The target, a DUF4783 domain-containing protein: MKTYLKYTVLVLTLFLSLSAFAQKKEDDNVIIVKVEESLKASSSKELIKYLHSKVEIKLDGERKEYSSNQAEIMLKQFFQQYPSTGFEFNHDGTSTAGGIIYAIGTYASSSGNHRVVIRAKKFSNVFKVYRLEFTKER

The starting binder, a nanobody numbered sequentially along its chain: ELQLVESGGGLVQAGGSLTVSCAASGRTSSISTMGWSRQAPGKERELVAVINFTGSTRYADTVKGRFTISRDNAKNTLYLQMNSLKPEDTAMYYCAAVLGFSTSFDYWGQGTQVTVSG

Predicted complex (target, then binder):
Amino acid sequence: MKTYLKYTVLVLTLFLSLSAFAQKKEDDNVIIVKVEESLKASSSKELIKYLHSKVEIKLDGERKEYSSNQAEIMLKQFFQQYPSTGFEFNHDGTSTAGGIIYAIGTYASSSGNHRVVIRAKKFSNVFKVYRLEFTKER
Amino acid sequence: ELQLVESGGGLVQAGGSLTVSCAASGRTSSISTMGWSRQAPGKERELVAVINFTGSTRYADTVKGRFTISRDNAKNTLYLQMNSLKPEDTAMYYCAAVLGFSTSFDYWGQGTQVTVSG
Repeated sequence: MKTYLKYTVLVLTLFLSLSAFAQKKEDDNVIIVKVEESLKASSSKELIKYLHSKVEIKLDGERKEYSSNQAEIMLKQFFQQYPSTGFEFNHDGTSTAGGIIYAIGTYASSSGNHRVVIRAKKFSNVFKVYRLEFTKER
Repeated sequence: ELQLVESGGGLVQAGGSLTVSCAASGRTSSISTMGWSRQAPGKERELVAVINFTGSTRYADTVKGRFTISRDNAKNTLYLQMNSLKPEDTAMYYCAAVLGFSTSFDYWGQGTQVTVSG
């Protein structure tokens, strides 16, 4: 009786731990999907919901830090110039040491394609993108 | 509250096909993203497929080309069509949901067992 109870408690504790761990990894994928949907829709309004309040943005040049309002204005102008014809992330990963998510994809537009790189991490238990880069593809 | 109930699991031969379903009830209008995760004995839980409200999908590399996630918003039902099944696909399959602008799966079903033999 005691032996089975010990195993039952151990198994339950292990399942809870695995669920919490798997939940965190699946949350990583949720932010990628949310950003992917926002980019596919060329929606600055949706995209800024997943950006940190101070986000580094590179648009074909120098990387600079922007507030959410500044980021929305810049991204809106970019999406107006390059309306999406499709987007998906082709490559993603997670840094074990820093809990950093990175993803890379191609933003397709009839006006020209851009390579997109994002980096996200937790800020107060919520994943947010803190770096967003668009590089014009030839 | 939002409730998720999986069904359709069972025993299937390697190379076969199976569809699992997830019925959502309660506060379904706030669902923005749904997904399927699986956990095999002794392994970490793996997210296998995700679908947004607009129909955009993403798949784990281990299931790309074999699995198809779909959603019937009128029935509040999520599906996972699994083709070319392998013994490695044997797992408990869980339905999960994200509400609104959240970035986490906050609601989980109890799971349905899929066992691939041979």

The site centers on a target helix running from Lys25 to Glu37, where hydrophobic Val30 and Val33 sit among charged neighbors. Another helical stretch contributes Glu46, Lys49 and Tyr50. All structures and binding outcomes here are predicted, not measured. Each candidate is built on and compared with the current lead, initially the starting binder.

What do Val98Leu and Ser104Arg do in the binder's CDR3 loop? The candidate comes out behind in the prediction. In the current lead, Val98 rests on target Val30 and Ser104 on target Asp27. Both replacements are larger and may crowd the helix, but there is no reliable pose to confirm this.

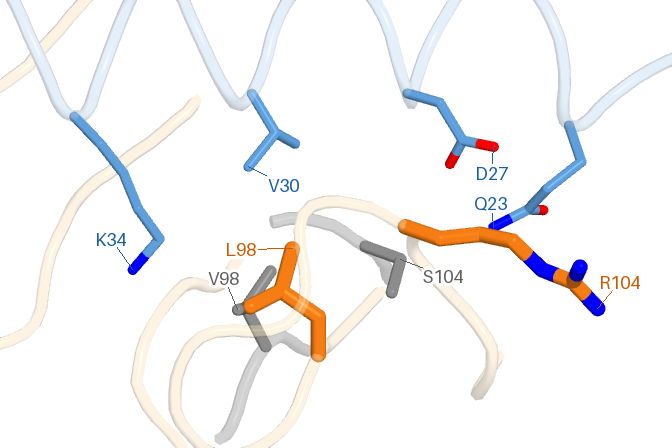
Val98Leu and Ser104Arg near target Asp27 and Val30, with old side chains gray, new ones orange and target residues blue. These views use one predicted model apiece and draw its polar contacts as dashes; the text follows the consensus of the predictions, so the two can differ.

How about Arg58Leu in CDR2 with Val98Ile? The pair is predicted to be harmful. Binder Arg58 lies against target Ile32 and Val33 and forms a salt bridge with Asp92, which leucine cannot do. The candidate's placement is uncertain, so the effect of reshaping position 98 is unknown.

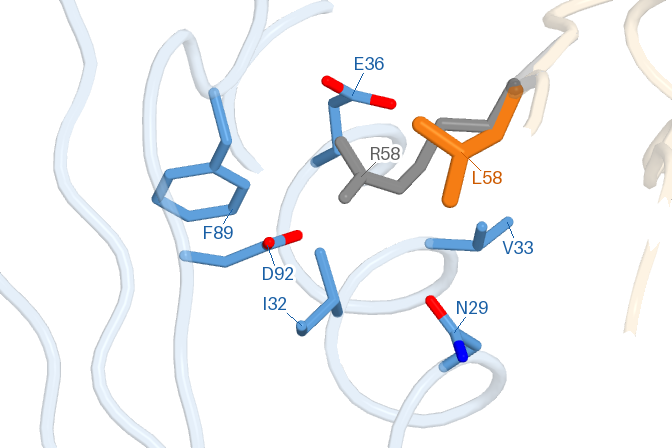
Arg58Leu overlaid on the current lead's pose, near target Ile32, Val33 and Asp92.

Does CDR3 benefit from Gly100Asp and Thr103Trp? This candidate falls behind in the prediction. The binder's Gly100 backbone hydrogen-bonds to target Lys34, while its Thr103 leans on target Tyr50. Replacing flexible glycine and adding a bulky ring could distort the loop, though no dependable complex emerges.

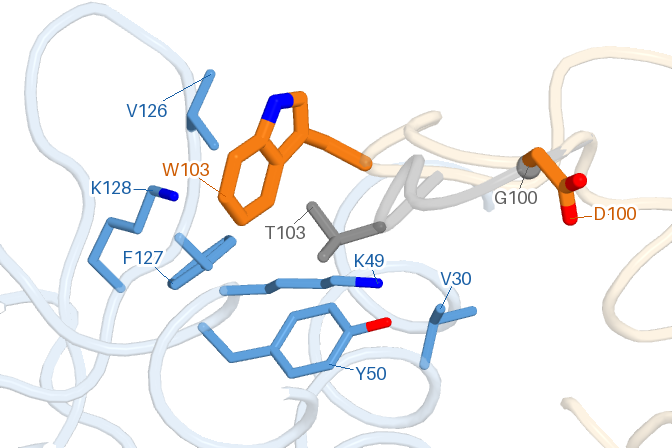
Gly100Asp and Thr103Trp overlaid on the current lead's pose, near target Val30, Tyr50 and Phe127.

What if Thr33Gln in CDR1 accompanies Val98Phe? The prediction puts the pair behind. Binder Thr33 hydrogen-bonds to target Lys34, one helical turn from Val30, where binder Val98 sits. Two longer side chains may not fit there, but the pose is too uncertain to tell.

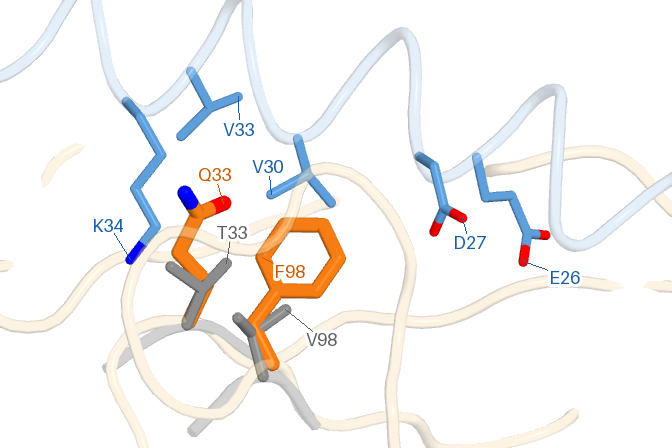
Thr33Gln and Val98Phe overlaid on the current lead's pose, near target Val30 and Lys34.

Do Thr57Lys in CDR2 and Ser104His make a difference? They are predicted to be harmless, about level with the current lead, and are not kept. Either residue at binder position 57 only grazes target Glu36. Binder His104 hydrogen-bonds to target Asp27 and reaches Gln23, yet the added contacts bring no clear advantage.

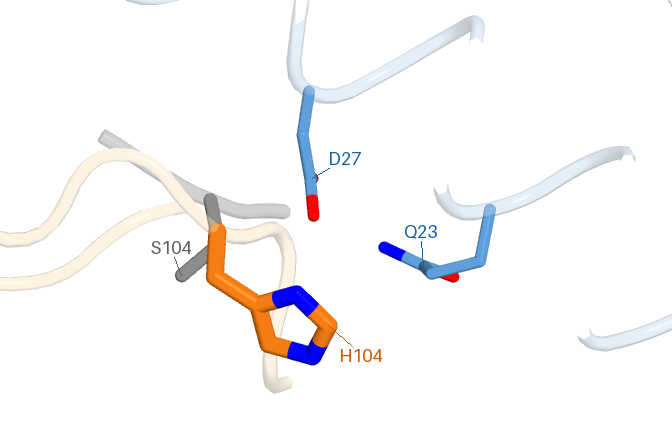
Ser104His beside target Gln23 and Asp27.

How does Ser56Phe in CDR2 fare with Thr103Asp? The combination comes out behind in the prediction. Binder Ser56 has only a marginal contact with target Lys40, whereas Thr103 rests on target Tyr50. A carboxylate may suit that aromatic neighbor poorly, although without a trustworthy pose either mutation could be responsible.

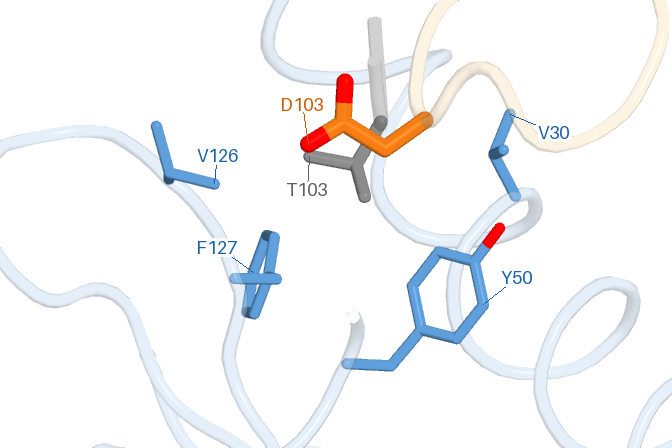
Thr103Asp near target Val30, Tyr50, Val126 and Phe127.

What does Phe101Asp do on its own in CDR3? It comes out far ahead in the prediction and becomes the current lead. Binder Phe101 lies against target Lys49; aspartate keeps that contact and adds a salt bridge. Pairing with the lysine's charge appears to outweigh both repulsion from nearby target Glu46 and losses elsewhere, including binder Thr33's hydrogen bond to target Lys34.

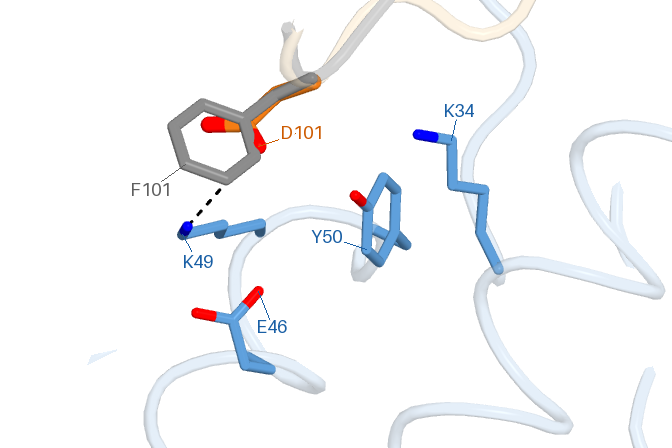
Phe101Asp among target Lys34, Glu46, Lys49 and Tyr50.

What follows from Arg58Lys together with Ser102Ile in CDR3? The pair is predicted to be very harmful. Binder Lys58 stays against target Ile32 and Val33 but exchanges arginine's links to Asn29 and Asp92 for a hydrogen bond to the Phe89 backbone. Binder position 102 remains peripheral. The pose shifts, and the binder's framework residues Ser37, Arg45 and Leu47 lose their hold on target Glu26, which may explain the drop.

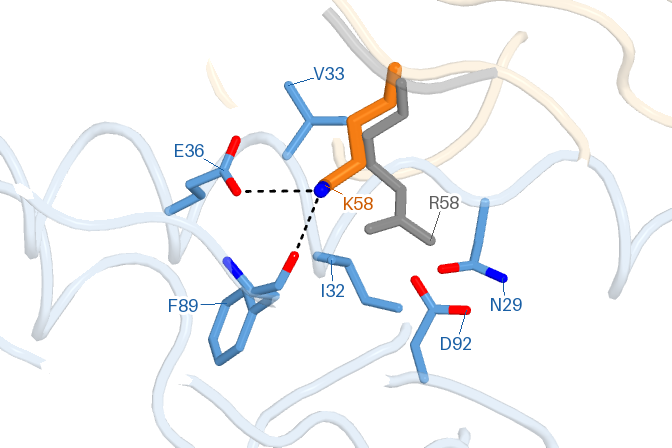
Arg58Lys near target Asn29, Phe89 and Asp92.

Where do Ser32Gln in CDR1 and Ser56Arg leave the binder? Far behind in the prediction. Binder Ser32 hydrogen-bonds to target Lys34, a spacing glutamine may overshoot, and Arg56 would bring positive charge near target Lys40. Both explanations are tentative, since the candidate has no well-defined placement.

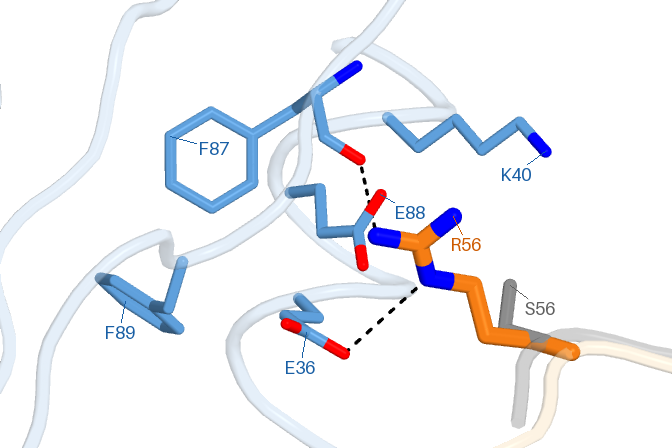
Ser56Arg near target Glu36, Lys40 and Phe89.

What about the opposite charge, Ser56Glu, paired with Arg58Asn? The prediction places this candidate far behind too. Glutamate might complement target Lys40, but short, neutral asparagine cannot reproduce binder Arg58's salt bridge to target Asp92. No credible pose shows what either new residue does.

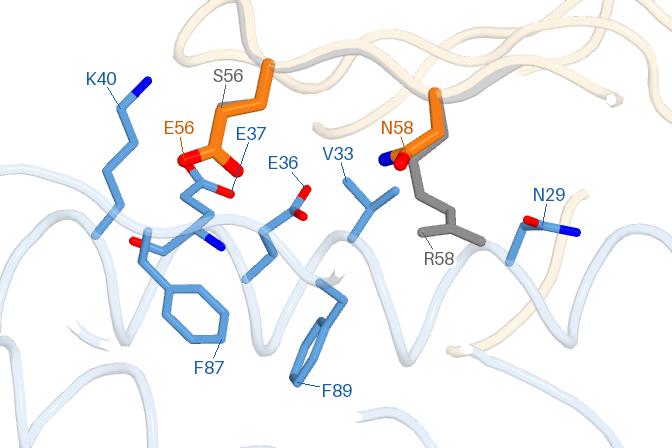
Ser56Glu and Arg58Asn overlaid on the current lead's pose, near target Asn29, Val33 and Lys40.

How does CDR3 respond to Val98Leu with Asp101Ser? These mutations are predicted to be strongly harmful. Binder Ser101 touches target Lys49 and Tyr50 but has no charge for a salt bridge, and Leu98, despite its size, only brushes target Val30. The binder also moves, losing framework contacts with target Glu26 and Asn29.

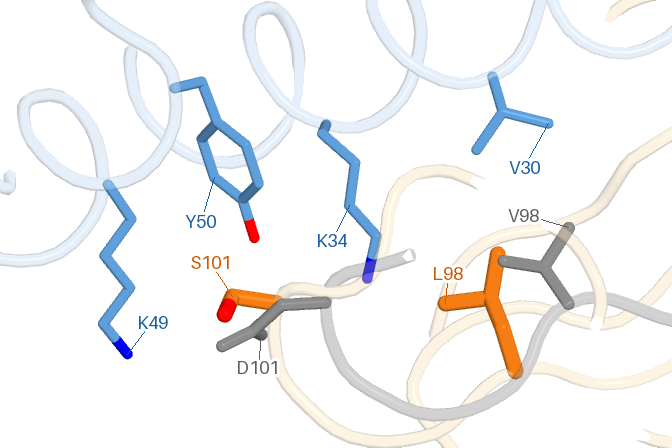
Val98Leu and Asp101Ser near target Val30, Lys49 and Tyr50.

What happens with Asn52Ser in CDR2 and Val98Asp? The candidate comes out behind in the prediction. Binder Asn52 contacts target Val33 and Glu37, whereas serine concentrates on Glu37 with a hydrogen bond. Binder Asp98 gives up target Val30 for a salt bridge with Lys34, and the framework slides from target Glu26 toward Asp28. The new charge pair apparently fails to repay the lost contacts.

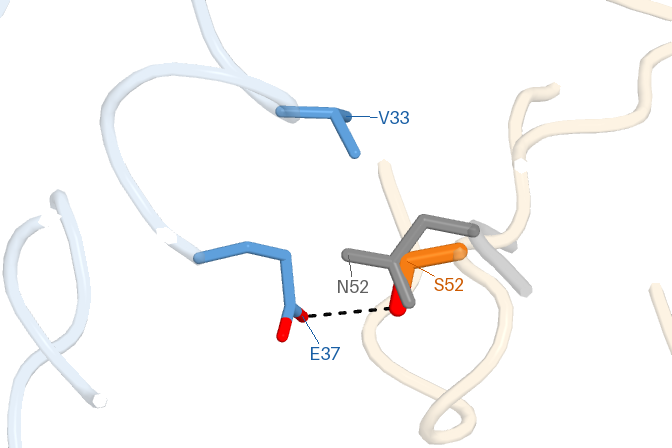
Asn52Ser beside target Val33 and Glu37.

How do Ser56Ile and Arg58Lys work together? They are predicted to be helpful, and this candidate becomes the current lead. Where serine hardly reaches the target, binder Ile56 lies along target Glu36 and Glu37, plausibly using their nonpolar stems. Binder Lys58 contacts target Asn29 and Ile32 and this time keeps the Asp92 salt bridge. Arg58Lys also appears in a candidate that falls far behind, so the accompanying mutation evidently matters.

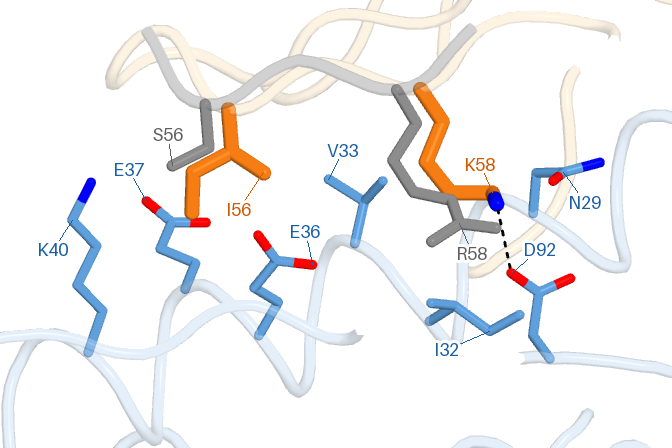
Ser56Ile and Arg58Lys near target Ile32, Glu36, Glu37 and Asp92.

What if Thr33Ile is combined with Asn52Ser? The pair comes out ahead in the prediction and is carried into the current lead. Binder Thr33 by now only skims target Lys34, while isoleucine settles against Val30, Val33 and Lys34, a good chemical match for the helix's hydrophobic face. Binder Ser52 preserves the hydrogen bond that Asn52 now makes to target Glu37, and binder Thr54 joins it. Meanwhile, binder Lys58 switches its salt bridge from target Asp92 to Glu36. Neither mutation can be credited alone.

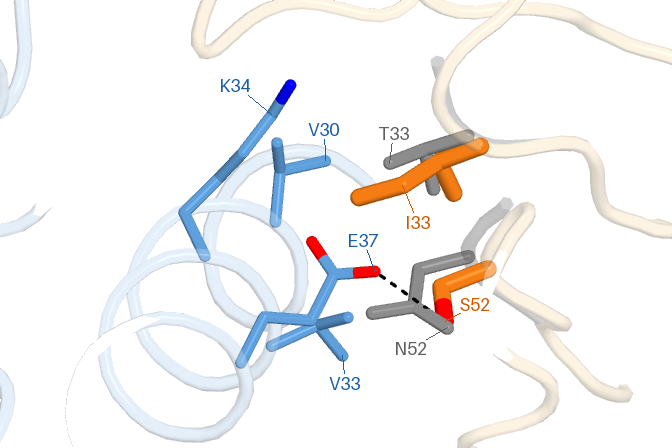
Thr33Ile and Asn52Ser along target Val30, Val33, Lys34 and Glu37.

What do Asp101Thr and Phe105Thr do to CDR3? They put the candidate far behind in the prediction. Binder Asp101 pairs with target Lys49 and now also hydrogen-bonds to Tyr50, while binder Phe105 covers target Glu26 and Val30. Both threonines make only glancing contacts and the pose shifts, consistent with losing a charged anchor and a hydrophobic one together.

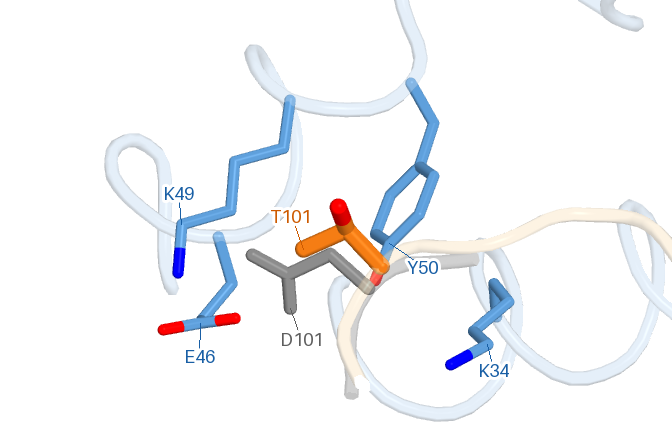
Asp101Thr near target Glu46, Lys49 and Tyr50.

How do Lys58Ala and Asp101Gln fare? They are predicted to be very harmful. Binder Ala58 loses lysine's contacts with target Val33 and Glu36. Binder Gln101 still touches target Lys49, but without the salt bridge or the hydrogen bond to Tyr50. Removing both charge pairs is the likely cost.

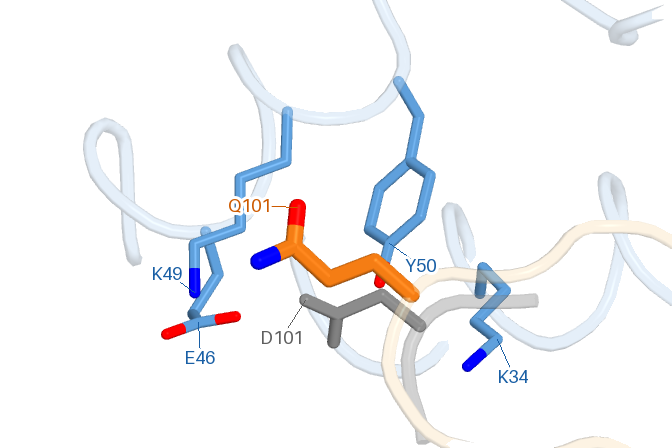
Asp101Gln near target Glu46, Lys49 and Tyr50.

The best design in the series carries Thr33Ile, Asn52Ser, Ser56Ile, Arg58Lys and Phe101Asp. It comes out far ahead of the start in the prediction, with a confidently modelled interface.

Its sequence: ELQLVESGGGLVQAGGSLTVSCAASGRTSSISIMGWSRQAPGKERELVAVISFTGITKYADTVKGRFTISRDNAKNTLYLQMNSLKPEDTAMYYCAAVLGDSTSFDYWGQGTQVTVSG

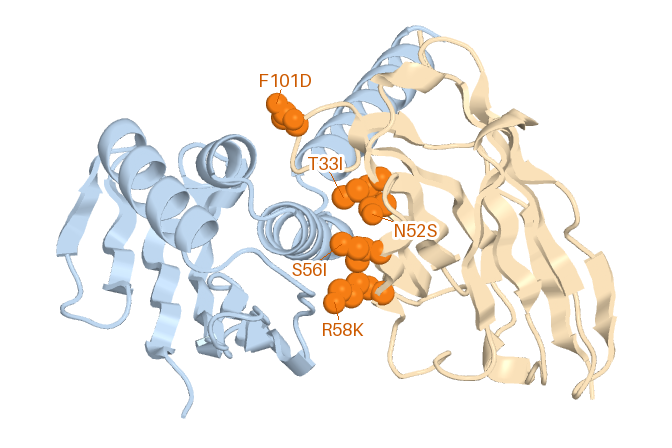
The final complex, with the target pale blue, the binder pale orange and side chains that differ from the start as orange spheres.

The predictions most clearly favor aspartate at binder position 101, facing target Lys49 and Tyr50. It is the only mutation assessed alone, and every candidate that replaces it with a neutral residue falls far behind. Along the main helix, they favor isoleucine at binder positions 33 and 56, small hydroxyl side chains at 52 and 54 for target Glu37, and a long positive side chain at 58 for target Glu36 or Asp92. These preferences rest on paired mutations and modelled contacts.

The favored binder also keeps Ser32 and Gly100 against target Lys34, Val98 and Phe105 on target Val30, and Thr103 on target Tyr50. The predictions argue against enlarging or charging binder position 98, though it is never changed alone, and against combinations that pull framework Ser37, Arg45 and Leu47 away from target Glu26.